# Fitting a minibinder to GreA/GreB

The starting design was a helical minibinder of 87 residues, lying with its fourth helix across strands and loops of the bacterial transcription elongation factor GreA/GreB. All the structures and binding outcomes we will see were computed, and none was measured.

Target: MSIKPKIMISSLDAERLEILLETLSQNAFPGRDDLEAELARAEVVDPEEIPPTVVTMNSTVRFRVESSAEEFCLTLVYPKDVDTSGEKISILAPVGSALLGLAQGDEIEWPKPGGGVLRVRIVEVTYQPERSGEYYR

Starting binder: GLSKKEVEKLEKKLEKLAEKKMEGKGKNLEKKLQALFEELVYVEDPDKFFDKVEKKMKKKFKSKAKEVSKFLRRQQIKFYIYAMNLQ

Predicted complex (target, then binder):
């Protein structure tokens, strides 16, 4: 019995993520099994039905670091859209796979290079393709 | 890892980039920071690395200490994101 609520994802995201995972080897990234399990039990809805406060693929999220007043924005992306700016995180990265389906107010612990965690809170989903009608990003 | 001398060389690179930011001379600063991140993944203790550079730069830019500190903390966060994407 799962004590974690099901995430909500759009049918477009579910289909694209299924295709992506089919192209990868079984051990392509450490979070694969967890992501597959989350997707398998997810509530799949039409893109128009996703609440605007939910993190979807290609959403931009504003975070606040628990220990400071600093905020930063991060876009959850498919691997093809990753760059070195530090402003995009891959769905395949440990934190990236955990972001999908979270909402404003949720907290996440980020593993830091070299050890330890950075604690952050989702303040706002500042851009969501589903809300803007940009379903093909 | 990197040797102590190699880490110190990277510290000086970040120091120079921070100086350029504070002087308003930041042509291609983003690209240079991105290139630096590629080397920083091999640093054993990145938090100590950024803390050490921050201490030095705050001392150098006394009246702009808060501004240079804010710049370095943002680069530290961006580096964490970059490093996570490599997994």

Along that helix, binder I77, I81 and M84 met a hydrophobic patch including target F72, L74, I89 and W110, while binder N85 hydrogen-bonded to the backbone of target K88 and S90. From the sides, the second helix reached target T84, and the third reached target K112 and P113.

Each round mutated the parent sequence, the best binder so far, and was compared with it.

## 1. I77F and I81L

We begin on the hydrophobic patch, where binder I77 rested on target F72, and binder I81 on target L74, G86 and W110. Together, the mutations were expected to weaken binding greatly. No reliable pose emerged, so the contacts could not tell us why.

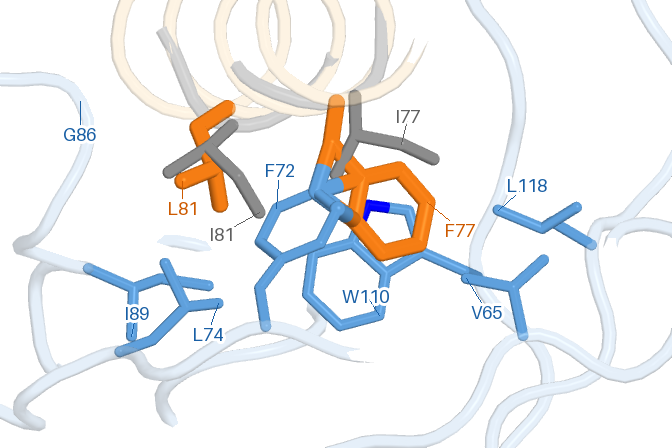
Binder I77F and I81L near target F72, L74 and W110, with old side chains gray, new ones orange and target residues blue. Only one of the repeated predictions is pictured each time, with dashes for its possible hydrogen bonds; the text follows the consensus of the predictions, so the two can differ.

## 2. F37Y and I77F

Binder F37 only grazed target T84, and I77 again started against target F72. Carrying these mutations, the modelled complex appeared more stable than the parent's, and both were kept. Y37 remained peripheral, but F77 spanned target F72, L74 and W110. The larger ring probably covered the patch better, which cast suspicion on I81L in round 1.

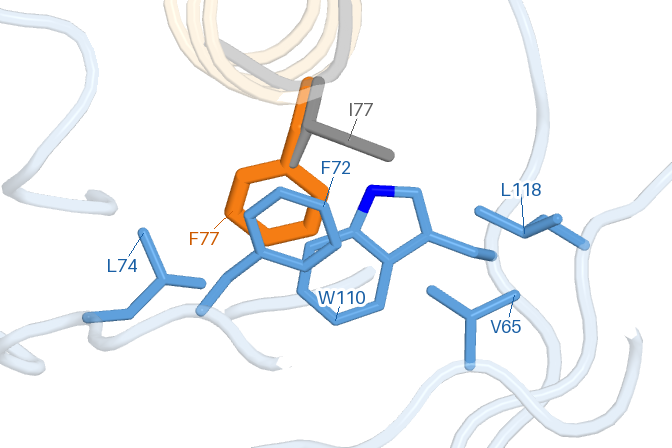
Binder I77F beside target F72, L74 and W110.

## 3. K78L and Y82T

Binder K78 lay against target G86 and formed a salt bridge with target E87, while binder Y82 leaned on target T84. For this variant, the predicted association was strongly disfavored relative to the parent sequence. L78 retained only G86, T82 made no lasting contact, and binder Q34 lost its hydrogen bond to target T84. Either mutation could have loosened the hold on this loop.

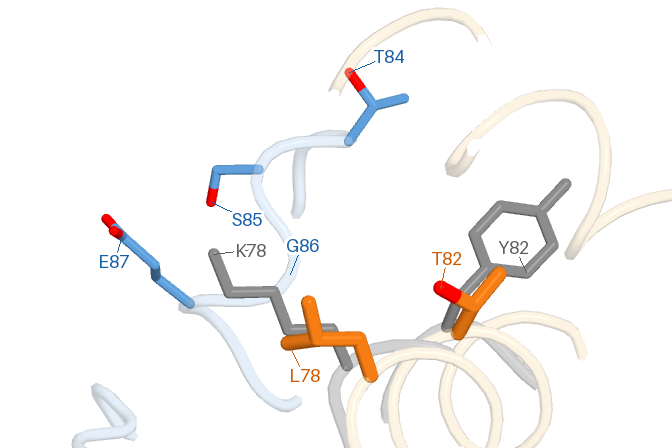
Binder K78L and Y82T along target T84, S85, G86 and E87.

## 4. E44K and F77L

Binder E44 brushed target G114, and F77 covered target F72, L74 and W110. The prediction for the pair: likely a poorer binder than the parent sequence. K44 had no persistent contact, and L77 reached only F72. The smaller side chain plausibly left part of the patch uncovered.

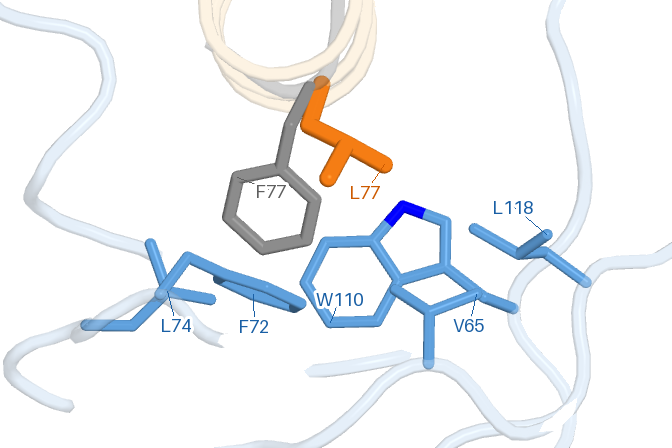
Binder F77L facing target F72, L74 and W110.

## 5. D47E and K78L

Here we have two salt bridges, binder D47 to target K112 and binder K78 to target E87. With both residues replaced, the binder was predicted to hold the target much more loosely. E47 preserved its bridge, whereas uncharged L78 could form none and scarcely reached target G86. Losing the lysine was the likely cost, as it may have been in round 3.

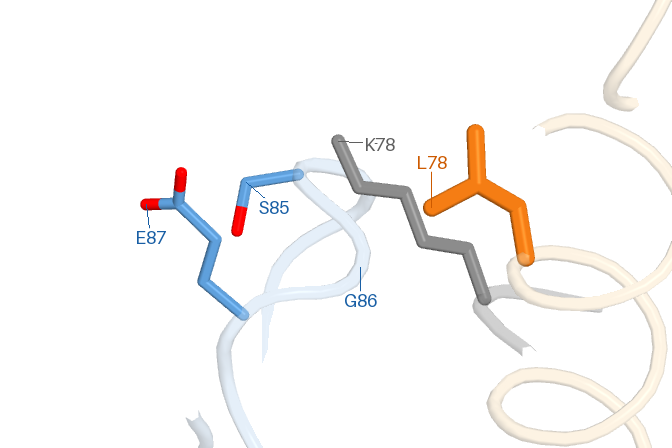
Binder K78L next to target S85, G86 and E87.

## 6. D47E and Y82V

Binder D47 paired with target K112, and Y82 sat against target T84. These mutations were expected to improve binding, and both entered the parent sequence. E47 and V82 kept those partners. Elsewhere, binder E38 gained contact with target T84 and binder R73 bridged to target E70, although binder M84 lost some packing. The helices may have settled differently, but neither mutation could take sole credit.

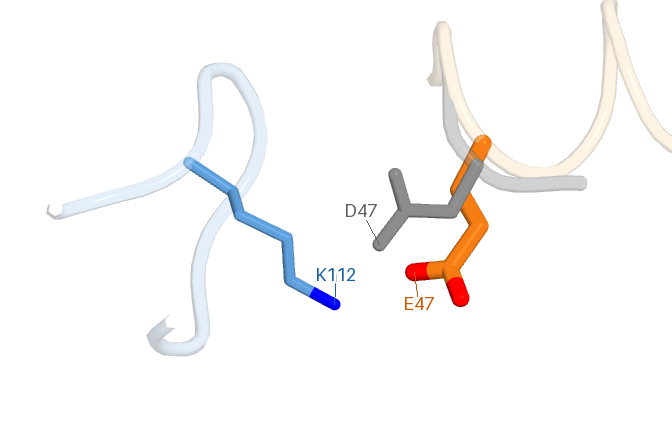
Binder D47E with target K112.

## 7. I81T, V82I and N85E

Binder I81 touched target L74, G86, I89 and W110, binder V82 touched target T84, and binder N85 hydrogen-bonded to the target backbone. Carrying all three mutations, the computed complex appeared far less stable than the parent's, with no trustworthy pose. Chemistry suggests two possible reasons: threonine brought a hydroxyl to a greasy site, and glutamate lacked asparagine's hydrogen-bond donor.

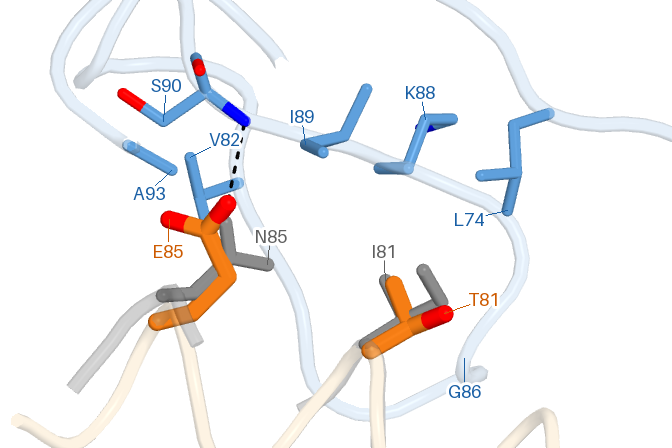
Binder I81T and N85E near target L74, K88, I89 and S90.

## 8. E38V, E44K and I81V

Binder E38 contacted target T84, E44 skimmed target G114, and I81 sat on the hydrophobic patch. For this variant, the predicted association was favored over the parent sequence, so all three went forward. V38 still met T84, K44 made no regular contact, and V81 kept all of isoleucine's partners. The contacts did not explain the gain, though E44K's presence here pointed to F77L as the trouble in round 4.

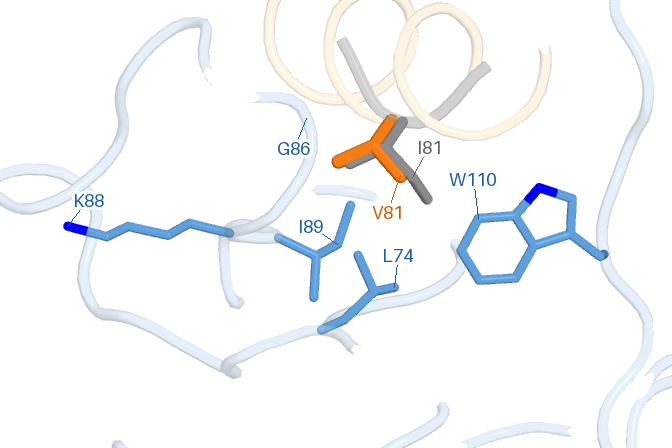
Binder I81V among target L74, G86, I89 and W110.

## 9. R74Q, F77L and N85F

Binder R74 lightly touched target E71 and F72, binder F77 now rested on F72 alone, and binder N85 bonded to the backbone of target K88 and S90. The prediction for the trio: likely a far poorer binder than the parent sequence. No dependable pose was found. Phenylalanine cannot make asparagine's side-chain hydrogen bonds, which may have compounded the loss of the ring at 77.

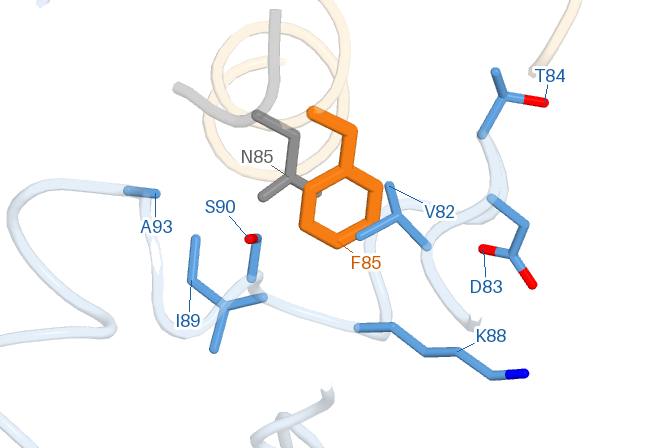
Binder N85F, laid onto the earlier design's pose, near target V82, K88, I89 and S90.

## 10. Y42G and D51N

Neither binder Y42 nor D51 had a steady partner on the target. With both replaced, the binder was predicted to bind about as before, and the parent sequence stayed. The new residues made no steady contact either, which presumably explained the indifference.

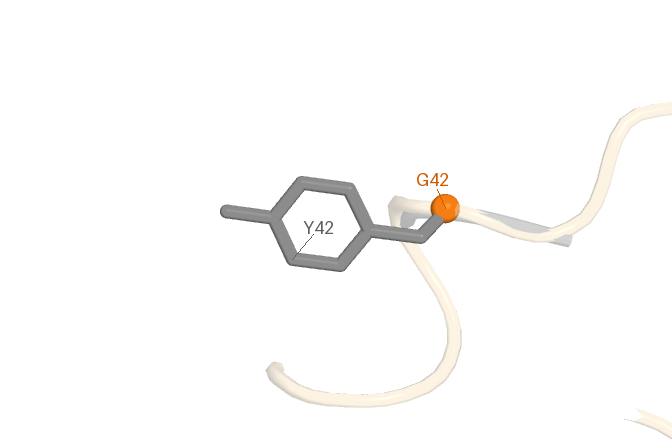
Binder Y42G, with no target residue close enough to draw.

## 11. F49L, D51N and S63K

Binder F49, D51 and S63 also lacked lasting target contacts. These mutations were expected to leave binding roughly as it was, and they were not kept. Their replacements stayed out of the interface too, so even the changes in charge apparently mattered little.

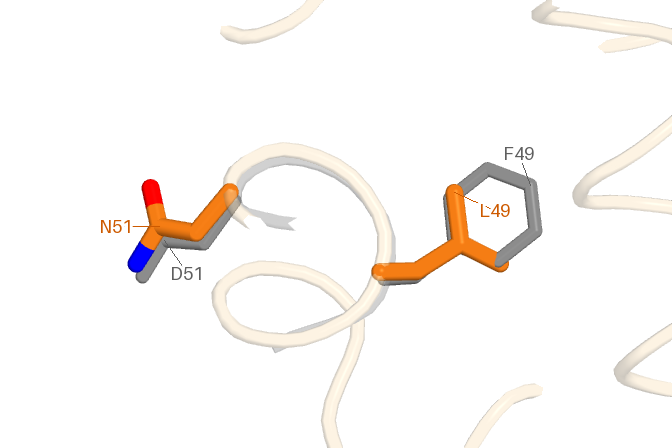
Binder F49L and D51N, with no target residue within drawing range.

## 12. Q34K, Y37F and E47F

Binder Q34 hydrogen-bonded to target T84, Y37 grazed the same loop, and E47 bridged to target K112. Carrying these mutations, the modelled complex appeared much less stable than the parent's. K34 still touched the loop but lost the hydrogen bond, F37 remained marginal, and F47 traded the salt bridge for packing on target P113. The extra packing, it seems, could not replace those polar links.

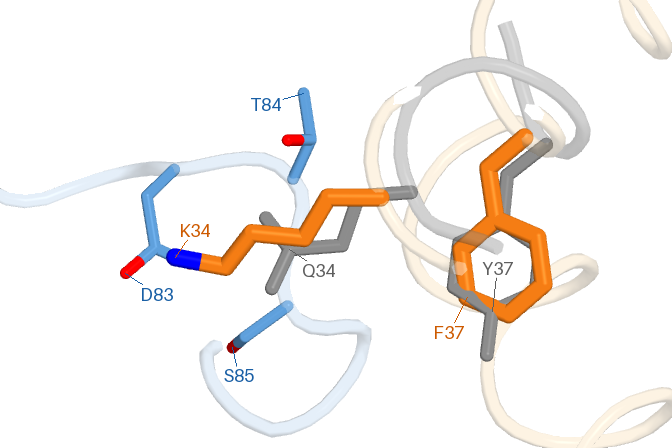
Binder Q34K and Y37F beside target D83, T84 and S85.

## 13. P46Y, K78H and V81L

Binder P46 lay on target P113, K78 paired with target E87, and V81 contacted target L74, G86, I89 and W110. For this variant, the predicted association was heavily disfavored relative to the parent sequence. Y46 kept P113, but H78 made no salt bridge, and L81 exchanged I89 and W110 for E87. Recalling round 1, we might infer that leucine's shape suited this site poorly.

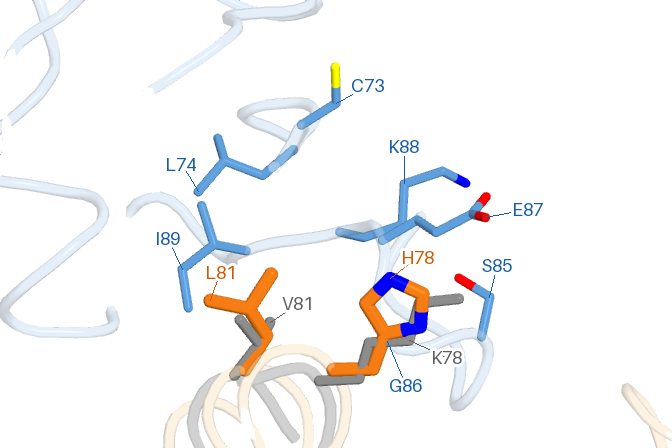
Binder K78H and V81L near target L74, G86, E87 and I89.

## 14. F77P and Y80W

Binder F77 met target F72, and Y80 lay along target K112 and P113. The prediction for these two: likely a much poorer binder than the parent sequence. W80 added contact with target W110, but P77 had no steady partner. Proline removed the aromatic ring and probably disturbed the helix as well.

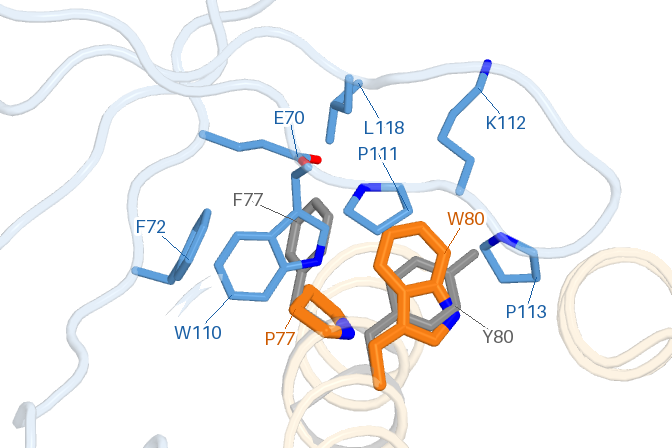
Binder F77P and Y80W near target F72, W110, K112 and P113.

## 15. Q34L, P46Y and E47T

Binder Q34 bonded to target T84, P46 touched target P113, and E47 paired with target K112. With all three replaced, the binder was predicted to bind far more loosely. L34 retained only target S85, Y46 stayed on P113, and T47 just brushed it. The same two polar links vanished as in round 12, suggesting that at least one mattered.

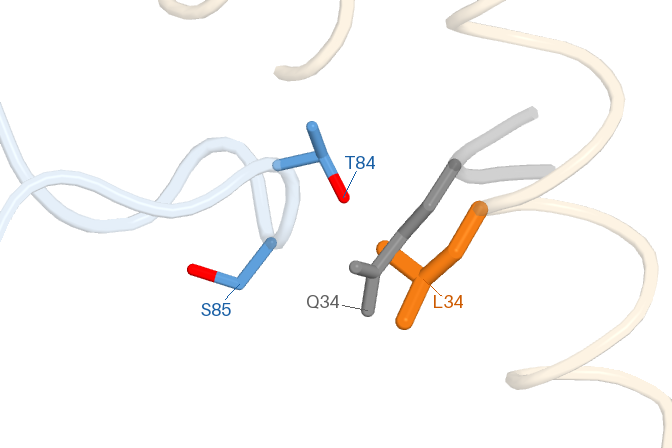
Binder Q34L beside target T84 and S85.

## 16. Q34T, F77A and Y80W

Binder Q34 engaged target T84 and S85, F77 rested on target F72, and Y80 on target K112 and P113. These mutations were expected to weaken binding sharply. T34 touched T84 without a hydrogen bond, A77 lost steady contact, and W80 shifted to target P113 and L118. Binder E47's salt bridge disappeared too, so several losses probably added up.

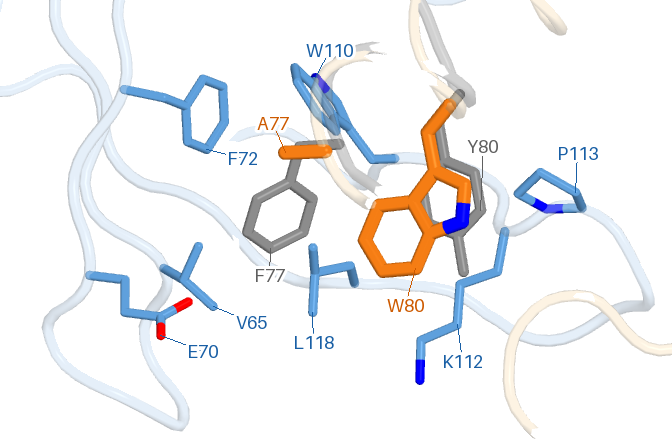
Binder F77A and Y80W near target F72, K112, P113 and L118.

## What this target wants

The best design came from round 8 and carried F37Y, E38V, E44K, D47E, I77F, I81V and Y82V. It was predicted to bind far better than the start, with a confidently modelled interface.

Final binder: GLSKKEVEKLEKKLEKLAEKKMEGKGKNLEKKLQALYVELVYVKDPEKFFDKVEKKMKKKFKSKAKEVSKFLRRQQFKFYVVAMNLQ

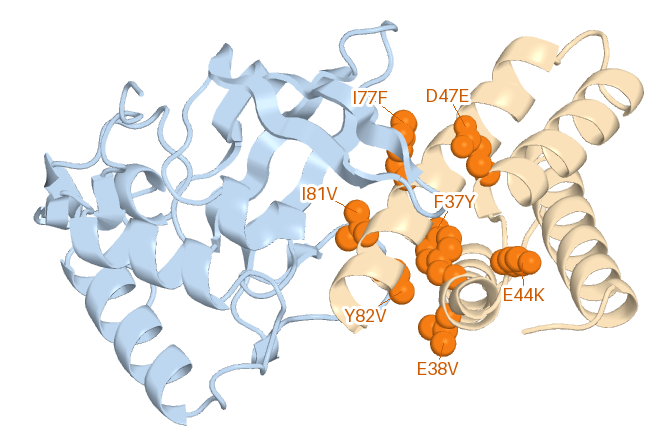
The final complex, with the target pale blue, the binder pale orange and side chains that differ from the start as orange spheres.

Since mutations always came in groups, the lessons for single positions are inferences. At the center, the predictions favor hydrophobic binder residues: phenylalanine at 77 against target F72, and valine or isoleucine at 81 on target L74, I89 and W110. Binder M84, never varied, extended that packing, while P46, F79 and Y80 surrounded target P113. Valines at binder 38 and 82 fitted against target T84.

Around that center, the predictions favor matched polar partners: binder Q34 for target T84, an acid at binder 47 for target K112, binder K78 for target E87, and binder N85 for the backbone of target K88 and S90. Binder R73 added a bridge to target E70. The changes to avoid in the binder are leucine, alanine or proline at 77, leucine or threonine at 81, and anything that gives up those hydrogen bonds and salt bridges.